The target is a DUF302 domain-containing protein from Thiothrix.

Target sequence: MKRLKKLMLVSVLWLATAMTATGAEHGDNLKLTLVYDSPYGFEETLESLRNTIYAHNFRVFPDRYLEEGLVDEFSVNTRQVSVRFCNFSDLNAAIQIEPQVGVVLPCTITVIESEDGKVQLLTGNVKAMLTLFDNPKLTVAFQDLEKKYQAIIDEVTL

Starting minibinder sequence: SLADLTDEEEDRFVAKALRKQQEARDAARNADPYSFEEMDDVNEKMMTALVVTHLALKAIDKND

Modelled complex:
């Protein structure tokens, strides 16, 4: 039962349609979301994340927060900020190839503090995002984006 | 606390996460990719779905 619940949650999150889903060769390839542990506090992680994103030539949009009360019925105490960013030249180029890519391309990294004070970063899985579009012209742009995501995460969690 | 959910509460949490995913998917399907306001709404719904899903997955693992 719990494995079925996990599969239901993972398999549908990023899909505007199911038409491009190829299925994972391995369990990890089905994940649309990646989670990384931060060794630092929430505010320090968040500040480092913004600085690192800026240093990689992205523009940072206004932050997003989980709506108050959204999970209150479950007595969950958490803190989160979603940092949204883009390179406008790269974004425009990708949209000219595939207009629907705009639904995933303001990149987002979310910093989450758990009830025990543990801090994590949550990202979309760029390889999984690429499989949602049956368009090989996106491959180079998404591979480059994946490298930038990994570089940002590695620097923030160093 | 995520560790203290009953089986019924856990099922409702999972259902809420799945509903947020569907809302985000519907918004993405209907949005004009050249409208910043519409794409901003999609991004908010996707962020919400992502976070609620993450918390639901942690709840499942902690109530194991």
């Amino acid at each position: 039962m719990k494995r079925l619940k996990k599969l239901m949650l993972v398999s549908v999150l990023w899909l505007a349609t199911a038409m491009t889903a190829t299925g994972a060769e391995h369990g990890d390839n089905l994940k649309l979301t990646l989670v990384y542990d931060s060794p630092y506090g929430f505010e320090e992680t968040l500040e480092s994340l913004r600085n690192t994103i800026y240093a990689h030539n992205f523009r940072v949009f206004p932050d997003r927060y989980l709506e108050e009360g959204l999970v209150d019925e479950f007595s969950v105490n958490t803190r989160q900020v979603s940092v949204r960013f883009c390179n406008f030249s790269d974004l425009n180029a990708a949209i000219q190839i595939e207009p629907q890519v705009g639904v995933v391309l303001p990149c987002t990294i979310t910093v989450i503090e758990s009830e025990d004070g543990k801090v994590q970063l949550l990202t979309g899985n760029v390889k999984a995002m690429l499989t949602l579009f049956d368009n090989p012209k996106l491959t180079v742009a998404f591979q480059d984006l994946e490298k930038k995501y990994q570089a940002i995460i590695d620097e923030v969690t160093l | 606390s995520l560790a203290d959910l009953t089986d019924e509460e856990e099922d409702r949490f999972v259902a809420k996460a799945l509903r947020k995913q569907q809302e985000a998917r519907d918004a993405a399907r209907n949005a004009d990719p050249y409208s910043f306001e519409e794409m901003d709404d999609v991004n908010e719904k996707m962020m919400t779905a992502l976070v609620v899903t993450h918390l639901a997955l942690k709840a499942i693992d902690k109530n194991d």

All structures and effects on binding described here are a model's presumably reasonable guesses, computed rather than measured.

We begin with L18Y/D61P. Binder L18, in helix 1, rests against target M8 and L9, while D61, in helix 2, forms a salt bridge with target K6. When these edits are introduced, the predicted complex is weaker, so the starting design stays. The variant cannot be placed reliably, but proline removes a charge and probably disturbs the helix.

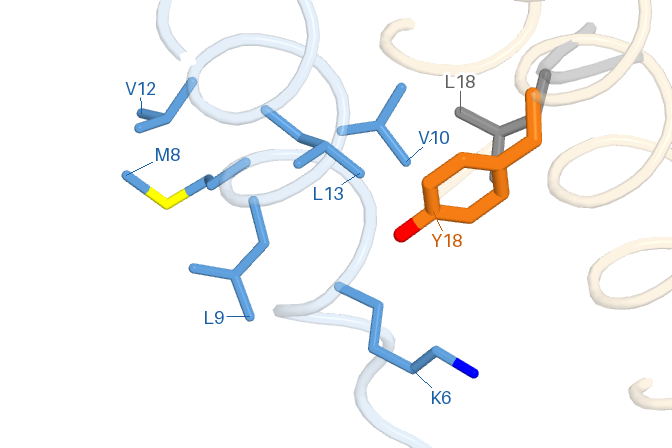
L18Y near target M8 and L9, with the old side chain gray, the new one orange and target residues blue. Here and below, any dashes link polar atoms that lie close in one sampled model; some don't hold up in repeat predictions, and the text doesn't count them.

In S1T/L2N/L55I, binder S1 initially hydrogen-bonds to target S75 and E115, L2 touches target V76, and L55 grazes target V71 and T78. The way I read the prediction, this is a loss for binding. The new contacts are uncertain, though polar asparagine may be a poor partner for valine.

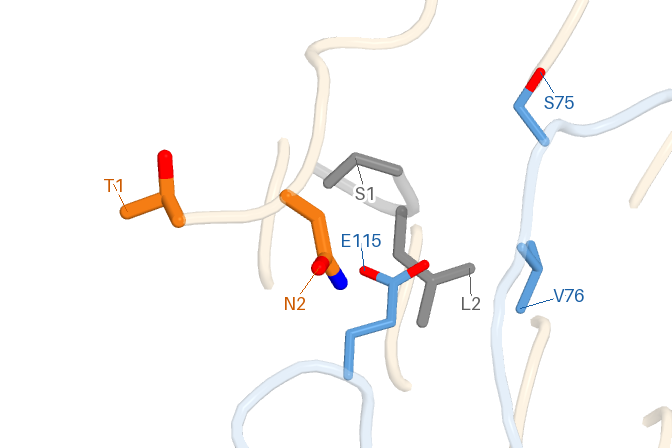
S1T/L2N laid onto the earlier pose, near target S75, V76 and E115.

L2V/Y34R/E44G changes binder L2, against target V76; Y34, a loop residue against target I95 and P99; and E44, salt-bridged to target R64. Introducing these edits lowers predicted affinity. No dependable structure emerges, but glycine gives up the salt bridge and may loosen helix 2.

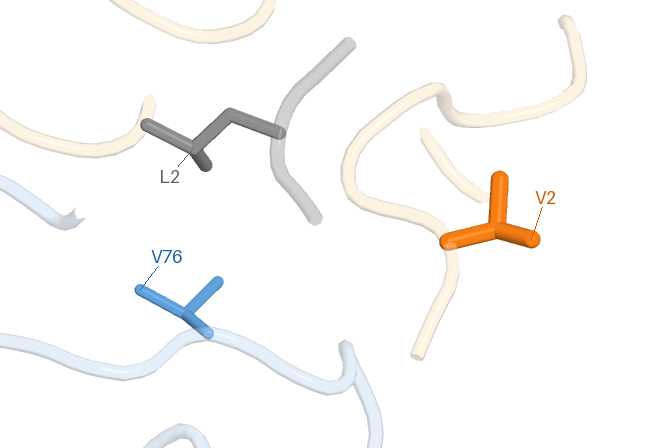
L2V laid onto the earlier pose, beside target V76.

A17G/L18R/L55R alters binder A17 and L18, both near target L9, and L55, at the edge of target V71 and T78. Under these edits, the interface is expected to become far weaker. Its geometry is unresolved; placing two arginines beside largely nonpolar surfaces is a plausible cost.

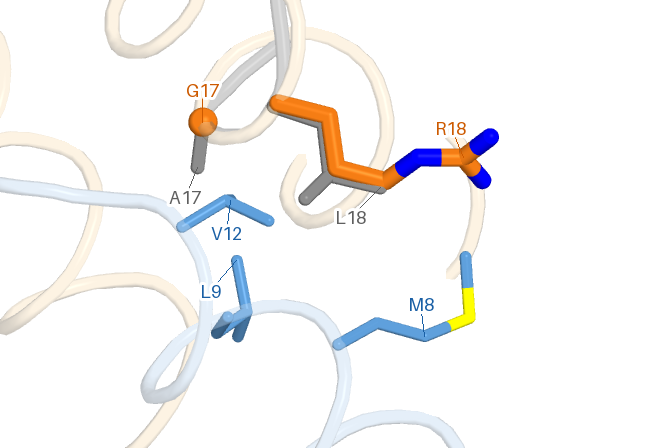
A17G/L18R laid onto the earlier pose, near target M8, L9 and V12.

M47K/L50I edits the middle of helix 2, where binder M47 meets target R64 and S82, and L50 meets target L13 and T33. With this pair, the modelled complex is weaker. There is no trustworthy pose, but the lysine may be repelled by target R64.

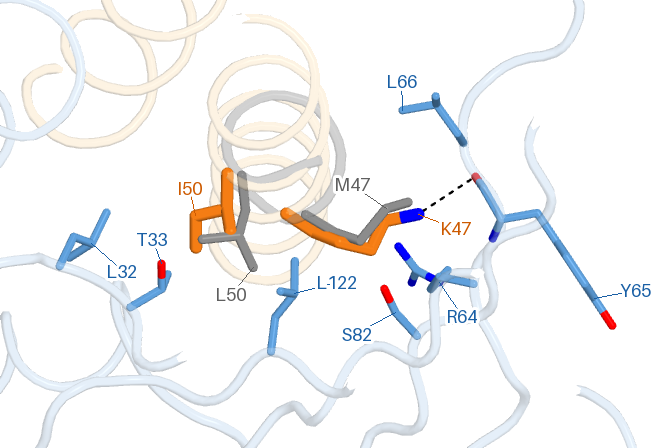
M47K/L50I near target T33, R64 and S82.

S1K/A17K/K20L replaces binder S1, hydrogen-bonded to target S75 and E115, along with A17 and K20, which brush target L9 and L70 respectively. I see a predicted loss for binding. With the variant's placement uncertain, contacts cannot explain it.

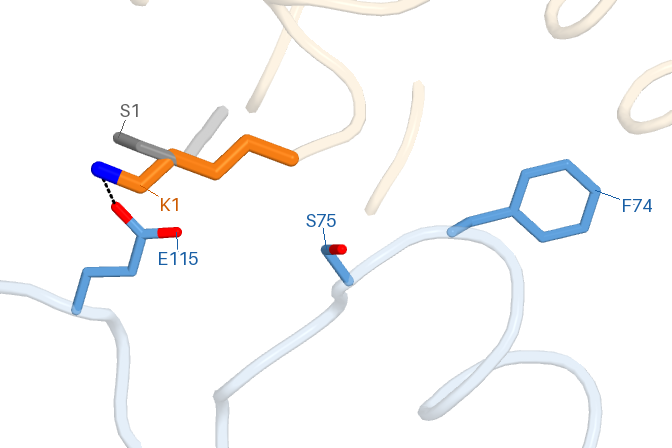
S1K near target F74, S75 and E115.

F13L/L55A changes binder F13, nestled among target V71, F74 and V76, and L55, lightly touching target V71 and T78. Introducing the pair lowers computed affinity. No clear binding mode results, but shrinking both side chains may leave this hydrophobic patch underfilled.

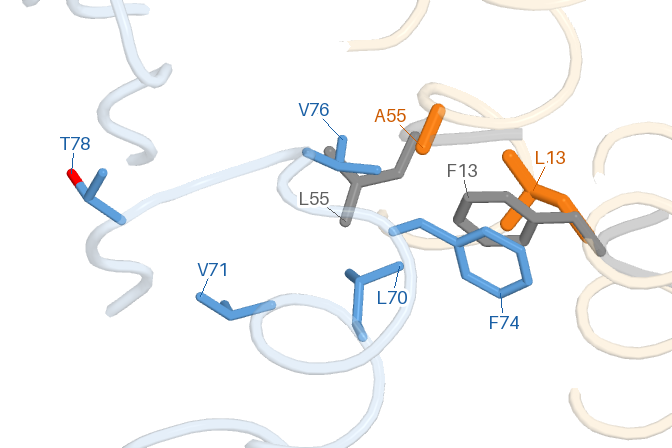
F13L/L55A near target V71, F74, V76 and T78.

Y34F/L50T revisits binder Y34, against target I95 and P99, and L50, against target L13 and T33. Under these edits, the predicted interface is neither stronger nor weaker, and the starting design remains the best design so far. F34 keeps target P99, and T50 meets target W14 and T33, suggesting some tolerance at both positions.

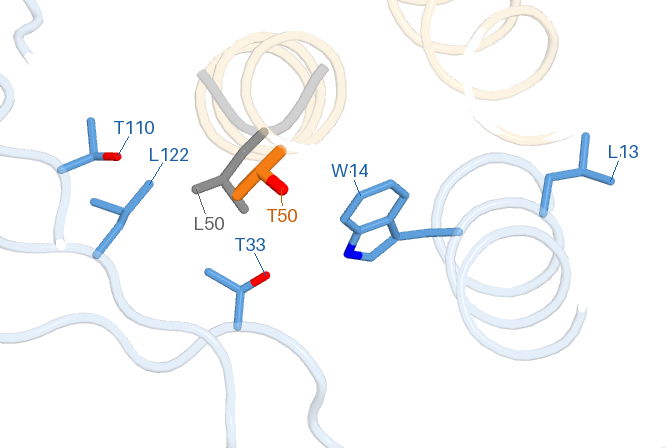
L50T near target L13, W14 and T33.

E44K/M47E changes binder E44, salt-bridged to target R64, and M47, lying against target R64 and S82. When the pair is introduced, the predicted complex is tighter, making this the best design so far. E47 forms salt bridges with target R64 and R84 and a hydrogen bond to target T108, while K44 still touches R64. An acid seems better placed at 47, within reach of both arginines, though neither edit is tested alone.

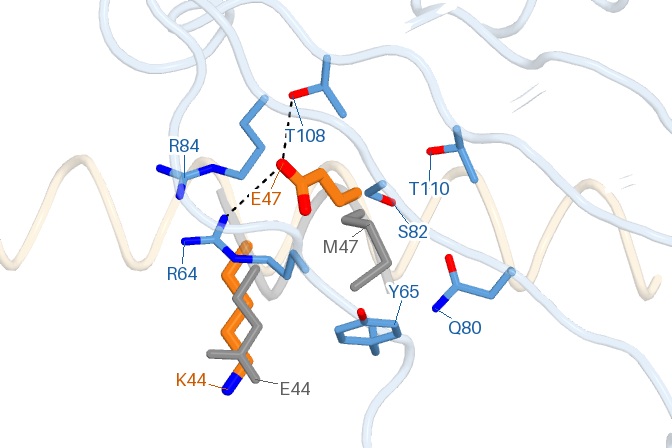
E44K/M47E near target R64, R84 and T108.

On that background, E10Y/M39L replaces binder E10, salt-bridged to target K5, and M39, against target G102 and V103. As I see it, the prediction is a loss for binding. L39 keeps the same partners, whereas Y10 finds no lasting one. The missing salt bridge may contribute, as may packing lost along helix 2.

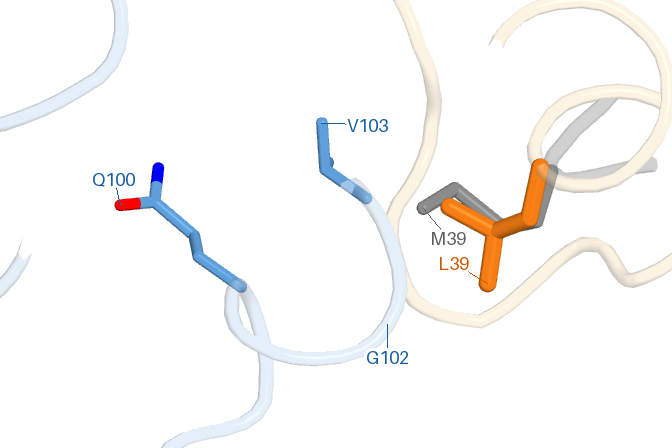
M39L near target Q100, G102 and V103.

E9S/E47A/L55F changes binder E9, which skims target F74; E47, paired with target R64 and R84; and L55, now against target V76, T78 and I112. Introducing these edits sharply lowers predicted affinity. The new arrangement is unclear, but alanine cannot supply the salt bridges or hydrogen bond of E47, a likely cost.

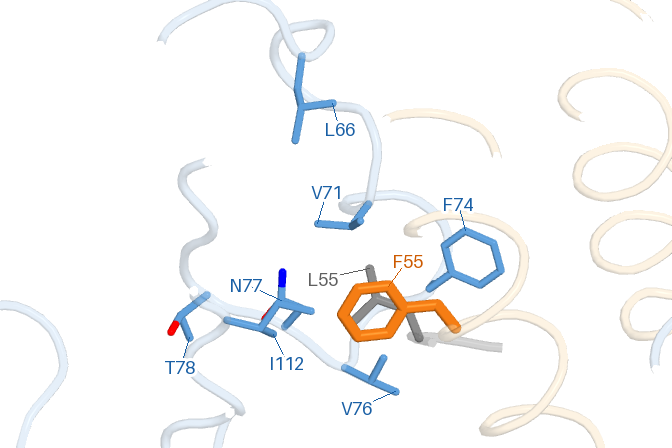
L55F near target V76, T78 and I112.

In R12A/F13Y/L57F, binder R12 starts out salt-bridged to target E73, F13 sits among target V71, F74 and V76, and L57 touches target K6 and L9. Under these edits, the modelled interface becomes far weaker. Without a reliable structure, we can only suspect the removed charge and crowding by the larger side chains.

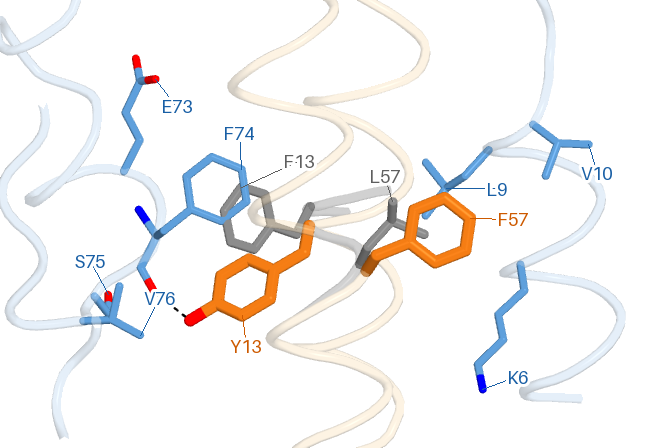
F13Y/L57F near target K6, L9, F74 and V76.

K44R/H54G alters binder K44, beside target R64, and H54, which fits against target V35, I112 and L122 and hydrogen-bonds to target Q120. When both are introduced, the predicted complex is far weaker. No pose is convincing, but glycine probably leaves a gap over the target's strands and destabilizes helix 2.

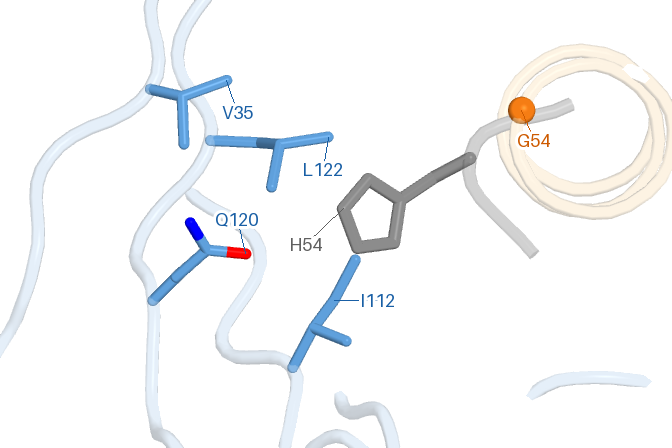
H54G near target V35, I112, Q120 and L122.

N43H/K44E replaces binder N43, hydrogen-bonded to target R64 and the P106 backbone, and K44, also touching R64. I read this as a non-event for predicted binding, and it is not kept. H43 retains the backbone bond and lies along target V104, L105 and P106, while E44 touches R64. This hints that the earlier gain owes more to E47 than to K44.

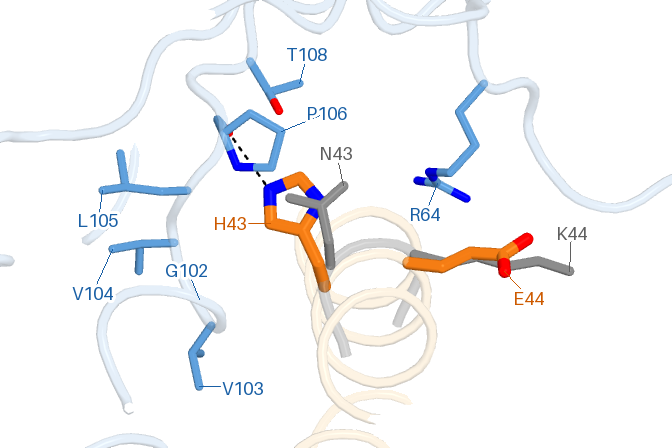
N43H/K44E near target R64, V104, L105 and P106.

M39S/N43Q changes binder M39, against target G102 and V103, and N43, bonded to target R64 and P106. Introducing the pair raises predicted affinity, and this becomes the best design so far. S39 touches target V103, Q43 touches target P106, and the backbones of binder A28 and A31 gain hydrogen bonds to target Q100. A smaller residue at 39 may let this region settle closer, though the edits are not separated.

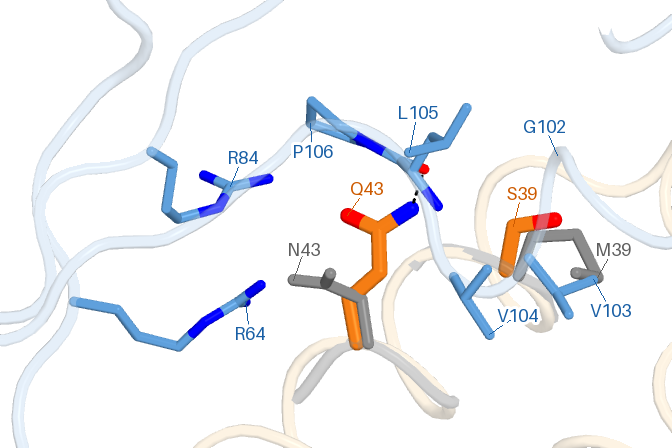
M39S/N43Q near target G102, V103 and P106.

D7K/F13L replaces binder D7, which has no stable partner, and F13, among target V71, F74 and V76. Under these edits, the interface is expected to become weaker. L13 reaches only F74, suggesting that leucine cannot span the patch as the ring does.

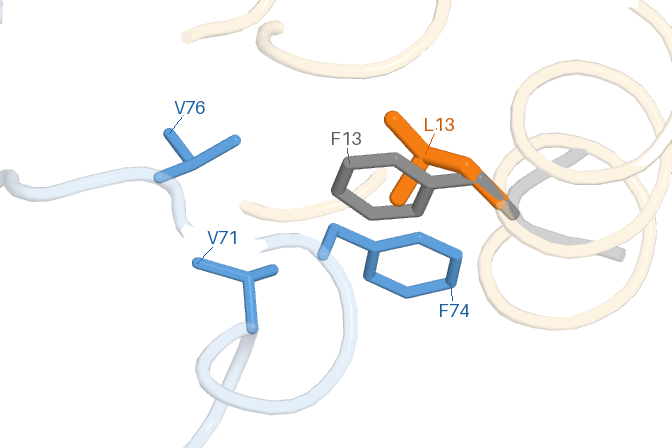
F13L near target V71, F74 and V76.

E10I/Q22E/T48I changes binder E10, salt-bridged to target K2 and K5; Q22, without a lasting contact; and T48, against target L66. When these are introduced, the modelled complex is tighter, giving a new best design so far. I48 meets target L70, I10 only grazes target K2, and E22 remains unengaged. Binder Q21 also gains a hydrogen bond to the backbone of target L13. Hydrophobic packing at 48 may help, and the salt bridges at 10 appear dispensable, so their loss alone is a doubtful explanation for E10Y/M39L.

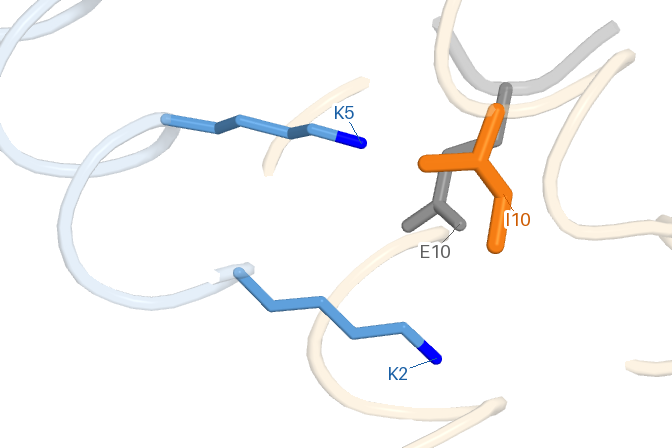
E10I near target K2 and K5.

F13L/L55A returns on this background, where binder F13 touches target V71 and F74, and L55 touches target V71, T78 and I112. The way I see it, this is a large predicted loss for binding. The contacts cannot be assigned, but both edits probably withdraw packing around target V71.

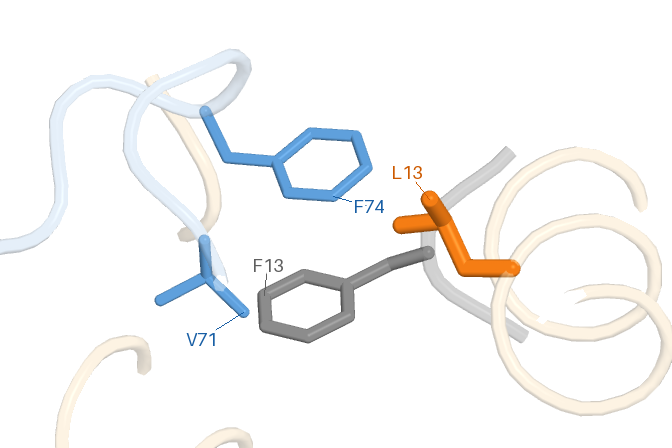
F13L laid onto the earlier pose, near target V71 and F74.

A28V/L55F enlarges binder A28, just reaching target V103, and L55, against target V71, T78 and I112. Introducing these edits lowers computed affinity. V28 now rests against V103 and F55 adds target S114, but binder Q21 loses its hydrogen bond to target L13. The extra bulk may shift helix 1.

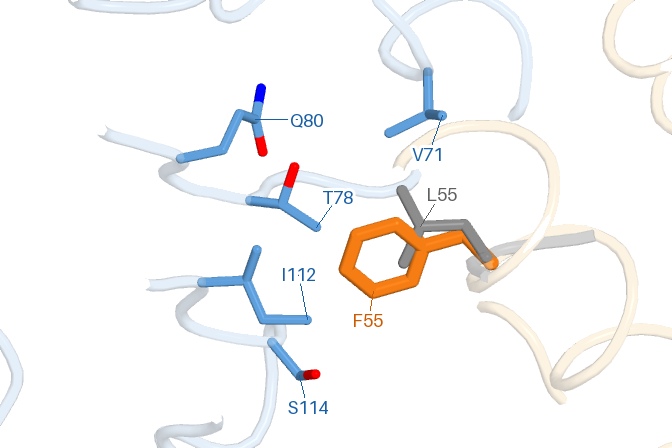
L55F near target V71, T78, I112 and S114.

The best design overall carries E10I/Q22E/M39S/N43Q/E44K/M47E/T48I. It is predicted to bind far better than the start, with a confidently modelled interface.

Final sequence: SLADLTDEEIDRFVAKALRKQEEARDAARNADPYSFEESDDVQKKMEIALVVTHLALKAIDKND

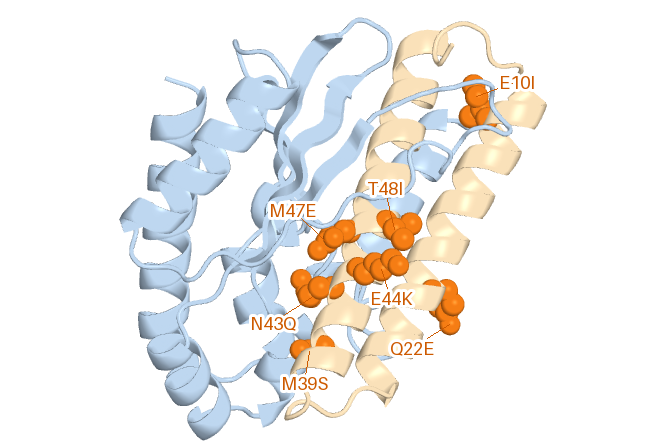
The final complex, with the target pale blue, the binder pale orange and side chains that differ from the start as orange spheres.

The predictions favor a binder that matches the target's arginines with acids and covers its hydrophobic patches closely. Binder D40 and E47 face target R64 and R84, with E47 also hydrogen-bonding to target S82 and T108. Nearby, a small polar S39 paired with Q43 suits the target backbone from G102 to P106. Position 44 appears to accept either charge.

Around target L70, V71 and F74, the predictions favor phenylalanine at binder position 13 and aliphatic side chains at 48 and 55. Binder H54 supplies both packing and a hydrogen bond on the target's strands, while L18 and L57 flank target L9.

The changes to avoid are lysine or alanine at 47, leucine or tyrosine at 13, arginine on the hydrophobic faces, a smaller or bulkier residue at 55, and glycine or proline in the helices. Every variant combines several edits, so each of these single-position preferences remains an inference.